The target is the FlgN protein from Candidatus Kryptonia.

Target sequence: MKKFNSNTQLVQLIFDKLKEILELTLLIREMIVKEELETLPDHLSRREQKIEELSEFLNEFKKVKDKTMDPQRIRLEINAILDEVLKIDAENADNIREKMKRISEELNRLIERRKILNYLR

Starting antibody Fv, with heavy chain (HC) and light chain (LC) each numbered sequentially: VH: QVQLVQSGAEVKKPGASVKVSCKASGYGFTGYNMHWVRQAPGQGLEWMGYIRPIDGYTKYHQNFKDRVTMTRDTSISTAYMELSRLRSDDTAVYYCAREDWSDKRYNKLEYWGQGTTVTVSS VL: DIVMSQSPSSLSASVGDRVTITCKSSQSVTLYLDGKNQLAWYQQKPGKSPKLLIYWASNRASGVPDRFSGSGSGTDFTLTISSLQPEDFATYYCQQELGSMTFGQGTKLEIK

Co-folded model of the target and the binder:
């Protein structure tokens, strides 16, 4: 765990990490929409690492008592960005479930088609 | 095309509960948050909260958190808002509204239901 | 909550007039991350659902006439109708979404 030279530096690291997480979440959405799923687990793992780093910074931020930074306002901004990430992930989960449902239906049709061909034999 | 169709008008007595439904069509229901906004006669718009349909997570405005329950049934693409312990000042039109952020990173309530009038009278 | 205060509460104007409605927030609704103003404007006609006009303080929603414009940042915002038309009489609401969503009290625009 890194020590920070100032509370301003900690806040900057928090927002930098939030930006990285949001941008990666948007990239994951694009990958799902385009059905470019081969590297999706790698991108999800990278995002998980960034979320863990953010969590460490947020734990240090809980200890900040310096009111010149307006910690309630900073918390409001953090929550706004996290809410946006969660909204995008709801879409991501919906899109993945729709694609998996389609694949399952195709597999079921192939199974029924094979039963018909075996019968004719 | 996105449509939100709400249940019909309700007349209730003080102390009762009301449950308003909002049936969605034309989009992937679980991919977007559904908000509830009410409007008392002659008054402005009041945000009540939202539900995230994929997992049922809810966020309520503090004025309603003790009395409101938002739920959904994903199998029929329907969101519900239940308000308990009704008072006369709960008389209002209740709207469901869906977020739209699919193009960009912005929250806006672009799609609204037709509204459900709830009248609370003794 | 971030409190949204609109002014005026109502106003009367003639067709062709330039109309300005203001909205003030109790704290900044500008998001630090990207500088975007978390502020929207809605139009509501009697008996109808609200209609989105402006998002991010200055972006017109699809299908909204260009006589509607929004401006401002931080805590101070304006909706301007450059040449008022008969179909523009309605109530207008500002709305913030940085925290819990809150609406202004509304501005009723009446045509003389």
């Amino acid at each position: 765990m890194k020590k920070f030279n100032s509370n301003t530096q900690l806040v900057q690291l928090i927002f930098d990490k939030l930006k990285e997480i949001l941008e990666l979440t948007l990239l994951i959405r694009e990958m799902i929409v385009k059905e470019e799923l081969e590297t999706l687990p790698d991108h999800l793992s990278r995002r998980e690492q960034k979320i863990e780093e953010l969590s460490e910074f947020l734990n240090e931020f809980k200890k900040v008592k310096d009111k010149t930074m307006d910690p309630q306002r900073i918390r409001l901004e953090i929550n706004a960005i996290l809410d946006e990430v969660l909204k995008i992930d709801a879409e991501n989960a919906d899109n993945i479930r729709e694609k998996m449902k389609r694949i399952s239906e195709e597999l079921n049709r192939l199974i029924e088609r094979r039963k018909i061909l075996n019968y004719l034999r | 095309q996105v449509q939100l169709v709400q249940s019909g008008a309700e007349v209730k007595k003080p102390g009762a509960s009301v449950k308003v439904s909002c049936k969605a069509s034309g989009y992937g229901f679980t991919g977007y948050n559904m908000h509830w906004v009410r409007q008392a006669p002659g008054q402005g718009l009041e945000w009540m909260g939202y539900i995230r349909p994929i997992d049922g997570y809810t966020k309520y405005h503090q004025n309603f958190k003790d009395r409101v329950t938002m739920t959904r049934d994903t199998s029929i693409s329907t969101a519900y808002m239940e308000l308990s312990r009704l008072r006369s000042d709960d008389t209002a039109v209740y709207y469901c509204a869906r977020e739209d952020w699919s193009d960009k990173r912005y929250n806006k309530l672009e799609y609204w239901g037709q509204g459900t009038t709830v009248t609370v009278s003794s | 909550d971030i409190v949204m205060s609109q002014s005026p509460s109502s106003l009367s104007a003639s067709v062709g007039d330039r109309v300005t409605i203001t909205c003030k927030s109790s704290q900044s609704v500008t998001l630090y991350l990207d500088g975007k103003n978390q502020l929207a404007w809605y139009q509501q006609k009697p008996g109808k659902s609200p209609k989105l006009l402006i998002y991010w303080a200055s972006n017109r929603a699809s299908g909204v006439p260009d006589r509607f414009s929004g401006s401002g940042s931080g805590t101070d915002f304006t909706l301007t109708i450059s040449s008022l038309q008969p179909e523009d009489f309605a109530t207008y609401y500002c709305q913030q979404e940085l925290g819990s969503m809150t609406f202004g009290q509304g501005t009723k625009l009446e045509i003389k």

All structures and binding outcomes here are computed, and none has been tested by experiment.

## Mutant 1: HC R105E

Is my colleague right that HC R105E, in CDR-H3, binds more poorly than the starting design, our first incumbent?

Prediction: Yes, far more poorly. HC Arg105 lies against target Leu22, Leu26 and Glu84, whereas the mutant has no reliable modelled pose. Glutamate probably offers the leucines less surface while bringing a negative charge close to Glu84.

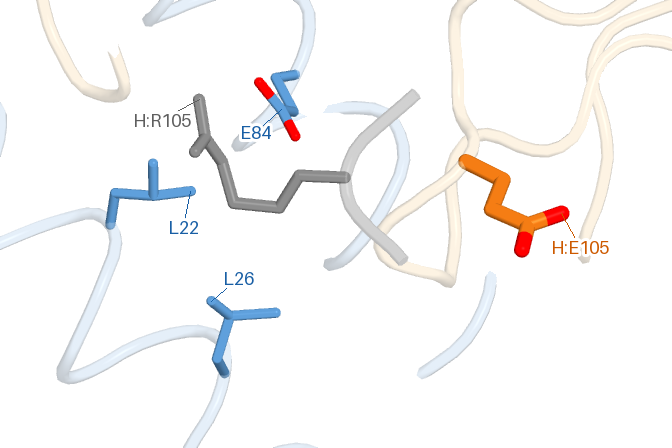
HC R105E laid onto the incumbent's pose, with the old side chain gray, the new one orange, and target Leu22, Leu26 and Glu84 blue. The close-ups each come from a single predicted structure, whose polar contacts are dashed; a bond that most other predictions lack is treated as absent in the text.

## Mutant 2: LC L98V

What effect on complex formation do you predict for LC L98V, in CDR-L3?

Prediction: Complex formation is disfavoured, so leucine stays. LC Leu98 makes a hydrophobic contact with target Leu76. Valine is also nonpolar, but it is shorter and may not reach as well, though the mutant's placement is too uncertain to show this.

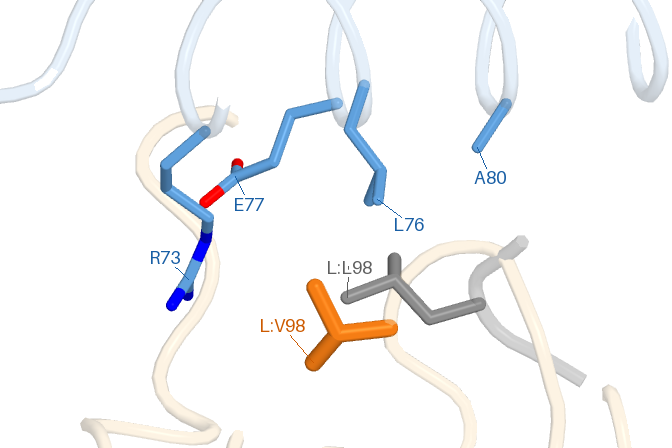
LC L98V with target Arg73, Leu76, Glu77 and Ala80.

## Mutant 3: LC L31N

Does LC L31N, in CDR-L1, leave binding better or worse than the incumbent's?

Prediction: Much worse. LC Leu31 rests against target Ile81, and with asparagine no convincing complex emerges. A polar amide is presumably a poor partner for isoleucine, which cannot replace the hydrogen bonds that the amide makes with water.

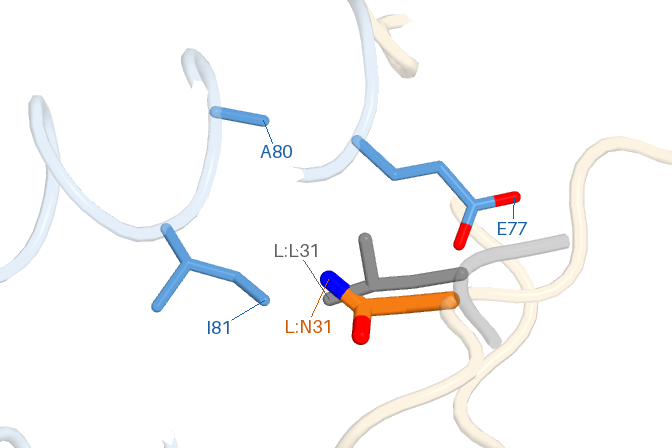
LC L31N with target Glu77, Ala80 and Ile81.

## Mutant 4: LC Y32D

Is there any binding penalty from LC Y32D, in CDR-L1?

Prediction: Yes, a large one. LC Tyr32 contacts target Phe15, and its backbone hydrogen-bonds to target Glu77. The mutant cannot be placed with confidence. Although the ring is lost, a likely difficulty is what replaces it: a carboxylate that would repel Glu77.

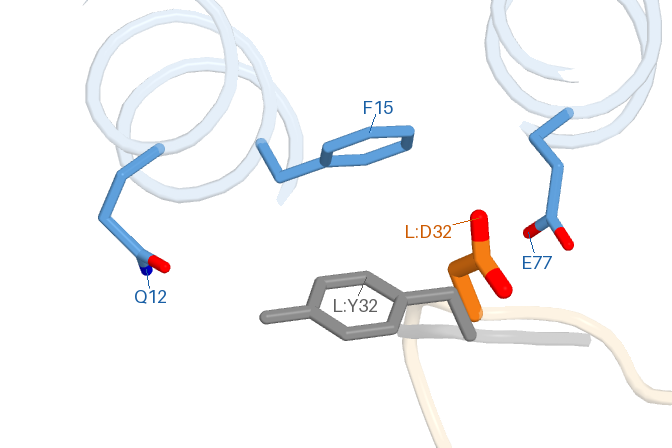
LC Y32D laid onto the incumbent's pose, with target Gln12, Phe15 and Glu77.

## Mutant 5: LC G99N

What happens to binding with LC G99N, in CDR-L3?

Prediction: It likely falls sharply, and the starting design remains the incumbent. LC Gly99 only grazes target Leu76, and the mutant has no dependable pose, so contacts do not explain the loss. The loop may need glycine's small size or its freedom to adopt unusual backbone angles.

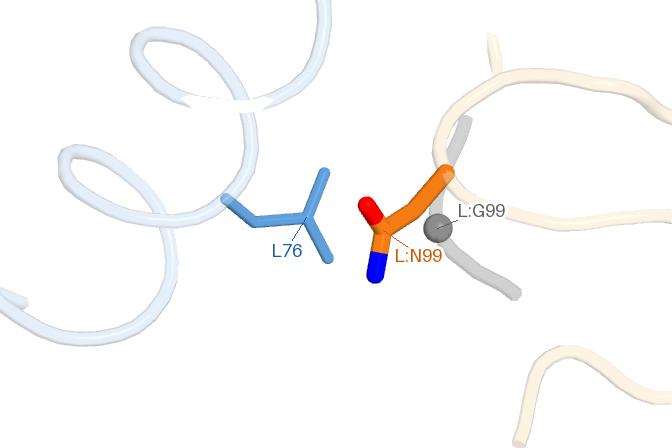
LC G99N with target Leu76.

## Mutant 6: LC Y32S

Would you keep or drop LC Y32S, in CDR-L1?

Prediction: Keep it; modelled binding improves, making this the incumbent. Serine gives up tyrosine's contact with target Phe15 but retains the backbone hydrogen bond to target Glu77 and adds one from its side chain. Elsewhere, LC Leu31 gains contact with Glu77, while HC Asn33 loses its packing against target Lys87.

The ring is therefore dispensable. Serine and aspartate probably fare differently because a neutral hydroxyl can donate a hydrogen bond to Glu77, whereas a carboxylate repels it.

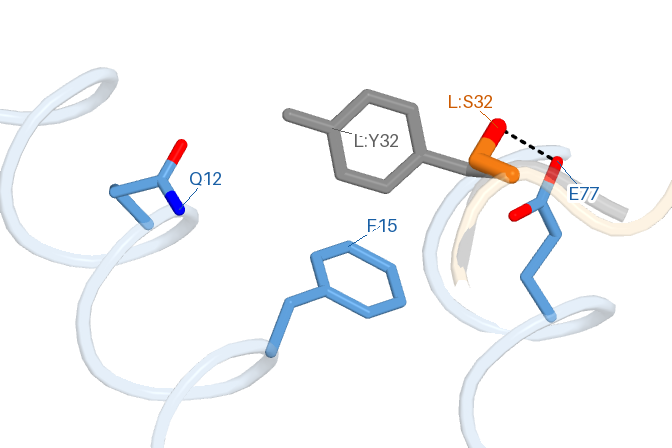
LC Y32S with target Gln12, Phe15 and Glu77.

## Mutant 7: HC G31T

My colleague thinks HC G31T, in CDR-H1, binds more poorly than the incumbent. Do you agree?

Prediction: No, binding is comparable, and glycine stays. HC Gly31 lightly brushes target Lys87, Ala90, Glu91 and Asp94. Threonine packs against Glu91 and hydrogen-bonds to Asp94 through both backbone and side chain. These extra contacts bring no clear benefit, perhaps because stripping water from polar groups offsets them.

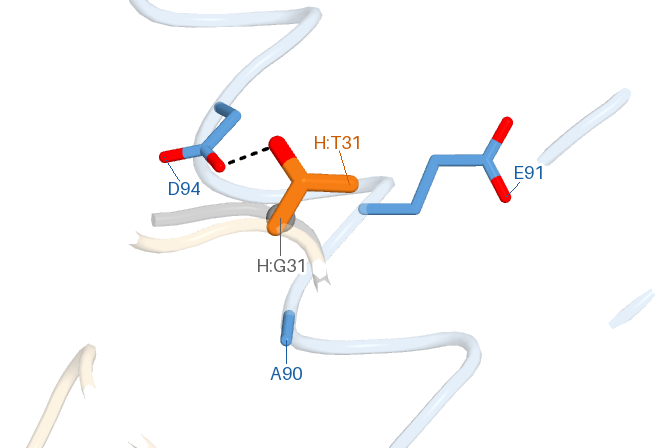
HC G31T with target Ala90, Glu91 and Asp94.

## Mutant 8: LC L98Y

How do you expect LC L98Y, in CDR-L3, to affect complex formation?

Prediction: Complex formation is strongly disfavoured. The incumbent's LC Leu98 meets target Leu76, but the tyrosine mutant yields no trustworthy arrangement. Since the smaller valine also loses ground, this site seems to suit leucine's particular size and shape.

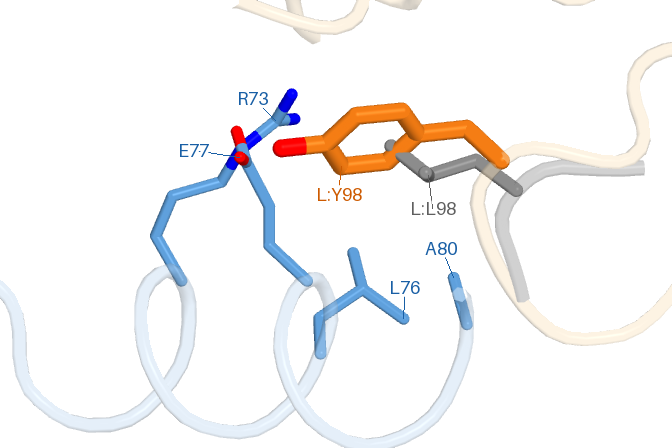
LC L98Y laid onto the incumbent's pose, with target Arg73, Leu76, Glu77 and Ala80.

## Mutant 9: HC W101Y

Is binding better or worse than the incumbent's after HC W101Y, in CDR-H3?

Prediction: Better, and the mutation is carried forward. HC Trp101 packs against target Ile88, whereas tyrosine only skims target Arg29 and Glu91. The gains appear nearby: the HC Lys104 backbone hydrogen-bonds to Arg29, and HC Arg105 picks up contact with target Leu22. The smaller ring may let the loop settle more favourably.

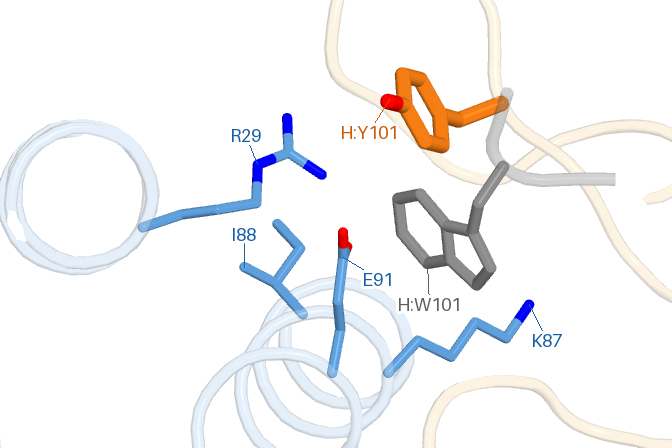
HC W101Y with target Arg29, Lys87, Ile88 and Glu91.

## Mutant 10: LC M101Y

Does LC M101Y, in CDR-L3, carry a binding penalty?

Prediction: None, and no bonus either, so the incumbent stands. LC Met101 has no consistent contact with the target, while tyrosine hydrogen-bonds to target Lys87. Its hydroxyl is a reasonable acceptor for lysine, but that bond makes no evident difference in this design.

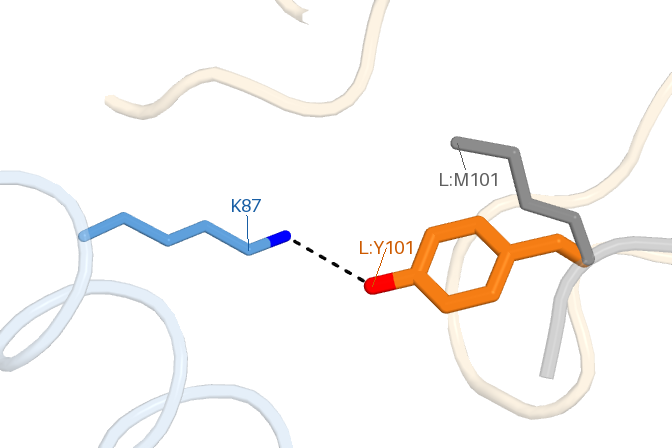
LC M101Y with target Lys87.

## Mutant 11: HC K104Y

What becomes of binding with HC K104Y, in CDR-H3?

Prediction: It likely drops steeply. HC Lys104 hydrogen-bonds to target Arg29 through its backbone, and the mutant's position on the target is unresolved. Tyrosine has the same backbone groups, so that bond alone does not explain the result. A bulky ring may disturb the loop, or the positive charge may matter.

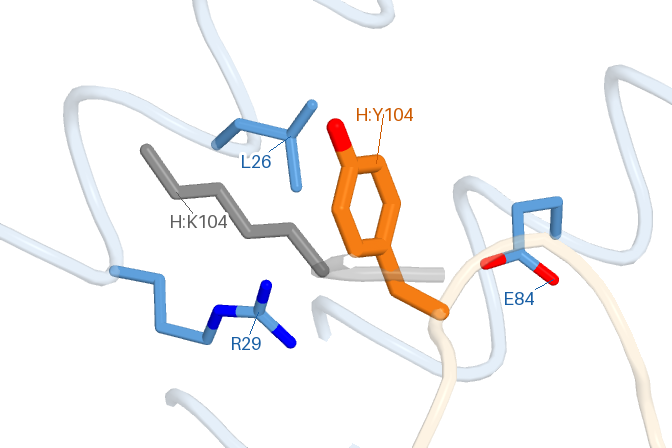
HC K104Y with target Leu26, Arg29 and Glu84.

## Mutant 12: HC Y106R

Should HC Y106R, in CDR-H3, be kept or dropped?

Prediction: Either way; computed binding hardly shifts, and tyrosine stays. HC Tyr106 lies against target Lys87, Ile88 and Glu91, hydrogen-bonding to Glu91 and, through its backbone, to target Glu84. Arginine holds no steady contact. The HC Lys104 bond to target Arg29 and the HC Arg105 contact with target Leu22 also disappear. The contacts do not explain why so much loss is tolerated.

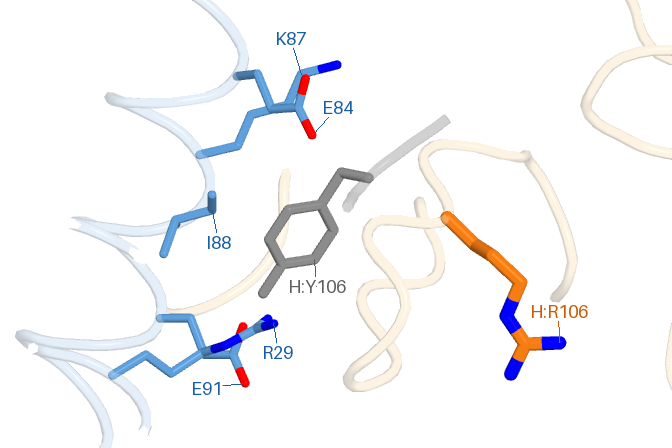
HC Y106R with target Arg29, Glu84, Lys87, Ile88 and Glu91.

## Mutant 13: LC E97R

Is it true, as my colleague suspects, that LC E97R, in CDR-L3, binds more poorly than the incumbent?

Prediction: No, it is expected to bind more strongly and becomes the incumbent. LC Glu97 has no stable target contact, while arginine forms a salt bridge with target Asp83. It also approaches the like-charged target Lys87, but replacing an acid with a base near Asp83 seems to outweigh that repulsion.

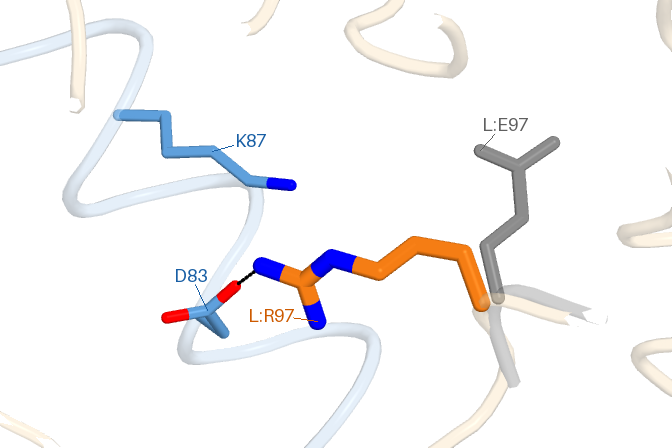
LC E97R with target Asp83 and Lys87.

## Mutant 14: LC M101Y

With LC Arg97 now present in CDR-L3, what does LC M101Y do to complex formation?

Prediction: Complex formation is favoured, and the mutation is kept. As before, tyrosine supplies a hydrogen bond to target Lys87 where methionine makes no lasting contact. Only LC E97R separates this design from mutant 10, so the benefit appears to depend on it. With LC Glu97 replaced, an acceptor near Lys87 may be worth more.

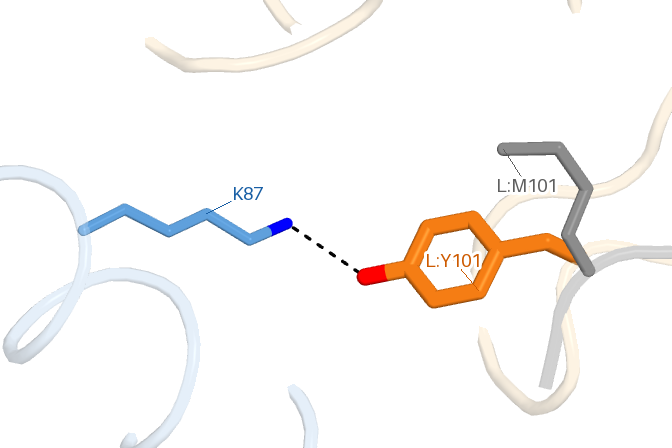
LC M101Y with target Lys87.

## What the predictions favour

Mutant 14 is the best design overall, combining HC W101Y with LC Y32S, E97R and M101Y. Its modelled interface is confident, and its predicted binding is far better than the starting design's.

Final sequence: VH: QVQLVQSGAEVKKPGASVKVSCKASGYGFTGYNMHWVRQAPGQGLEWMGYIRPIDGYTKYHQNFKDRVTMTRDTSISTAYMELSRLRSDDTAVYYCAREDYSDKRYNKLEYWGQGTTVTVSS VL: DIVMSQSPSSLSASVGDRVTITCKSSQSVTLSLDGKNQLAWYQQKPGKSPKLLIYWASNRASGVPDRFSGSGSGTDFTLTISSLQPEDFATYYCQQRLGSYTFGQGTKLEIK

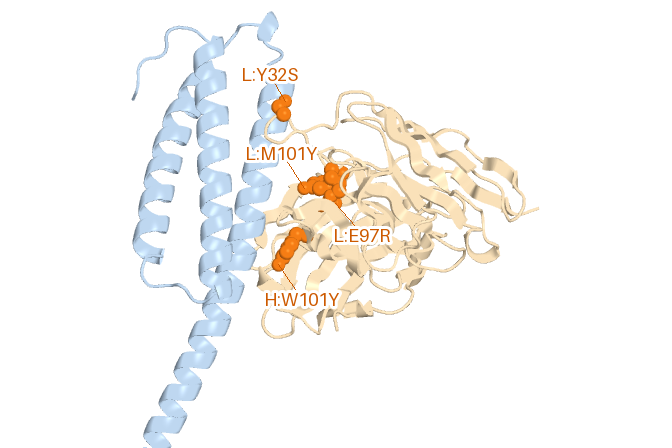
The whole final complex, with the target pale blue, the binder pale orange, and side chains that differ from the start as orange spheres.

In CDR-L1, the predictions favour leucine at LC 31 against target Ile81 and a small, neutral hydrogen-bond donor at LC 32 for target Glu77. LC Leu33 adds packing against target Lys19 and Ile81, while LC Gln27 and the backbones of LC Ser28 and Thr30 hold target Arg73.

In CDR-L3, they favour leucine at LC 98 against target Leu76, glycine at LC 99, and arginine at LC 97 together with tyrosine at LC 101. The LC Arg97 salt bridge is not seen in the final model, where HC Lys59 pairs with target Asp83 and HC Glu99 with target Lys87.

In CDR-H3, they favour tyrosine over tryptophan at HC 101 beside target Glu91, lysine at HC 104 by target Arg29, and arginine at HC 105, which forms a salt bridge with target Glu84. HC Tyr106 makes extensive contacts, yet arginine serves about equally well.

The changes to avoid, on these predictions, are acids at LC 32 or HC 105, asparagine at LC 31 or LC 99, a shorter or bulkier side chain at LC 98, and tyrosine at HC 104.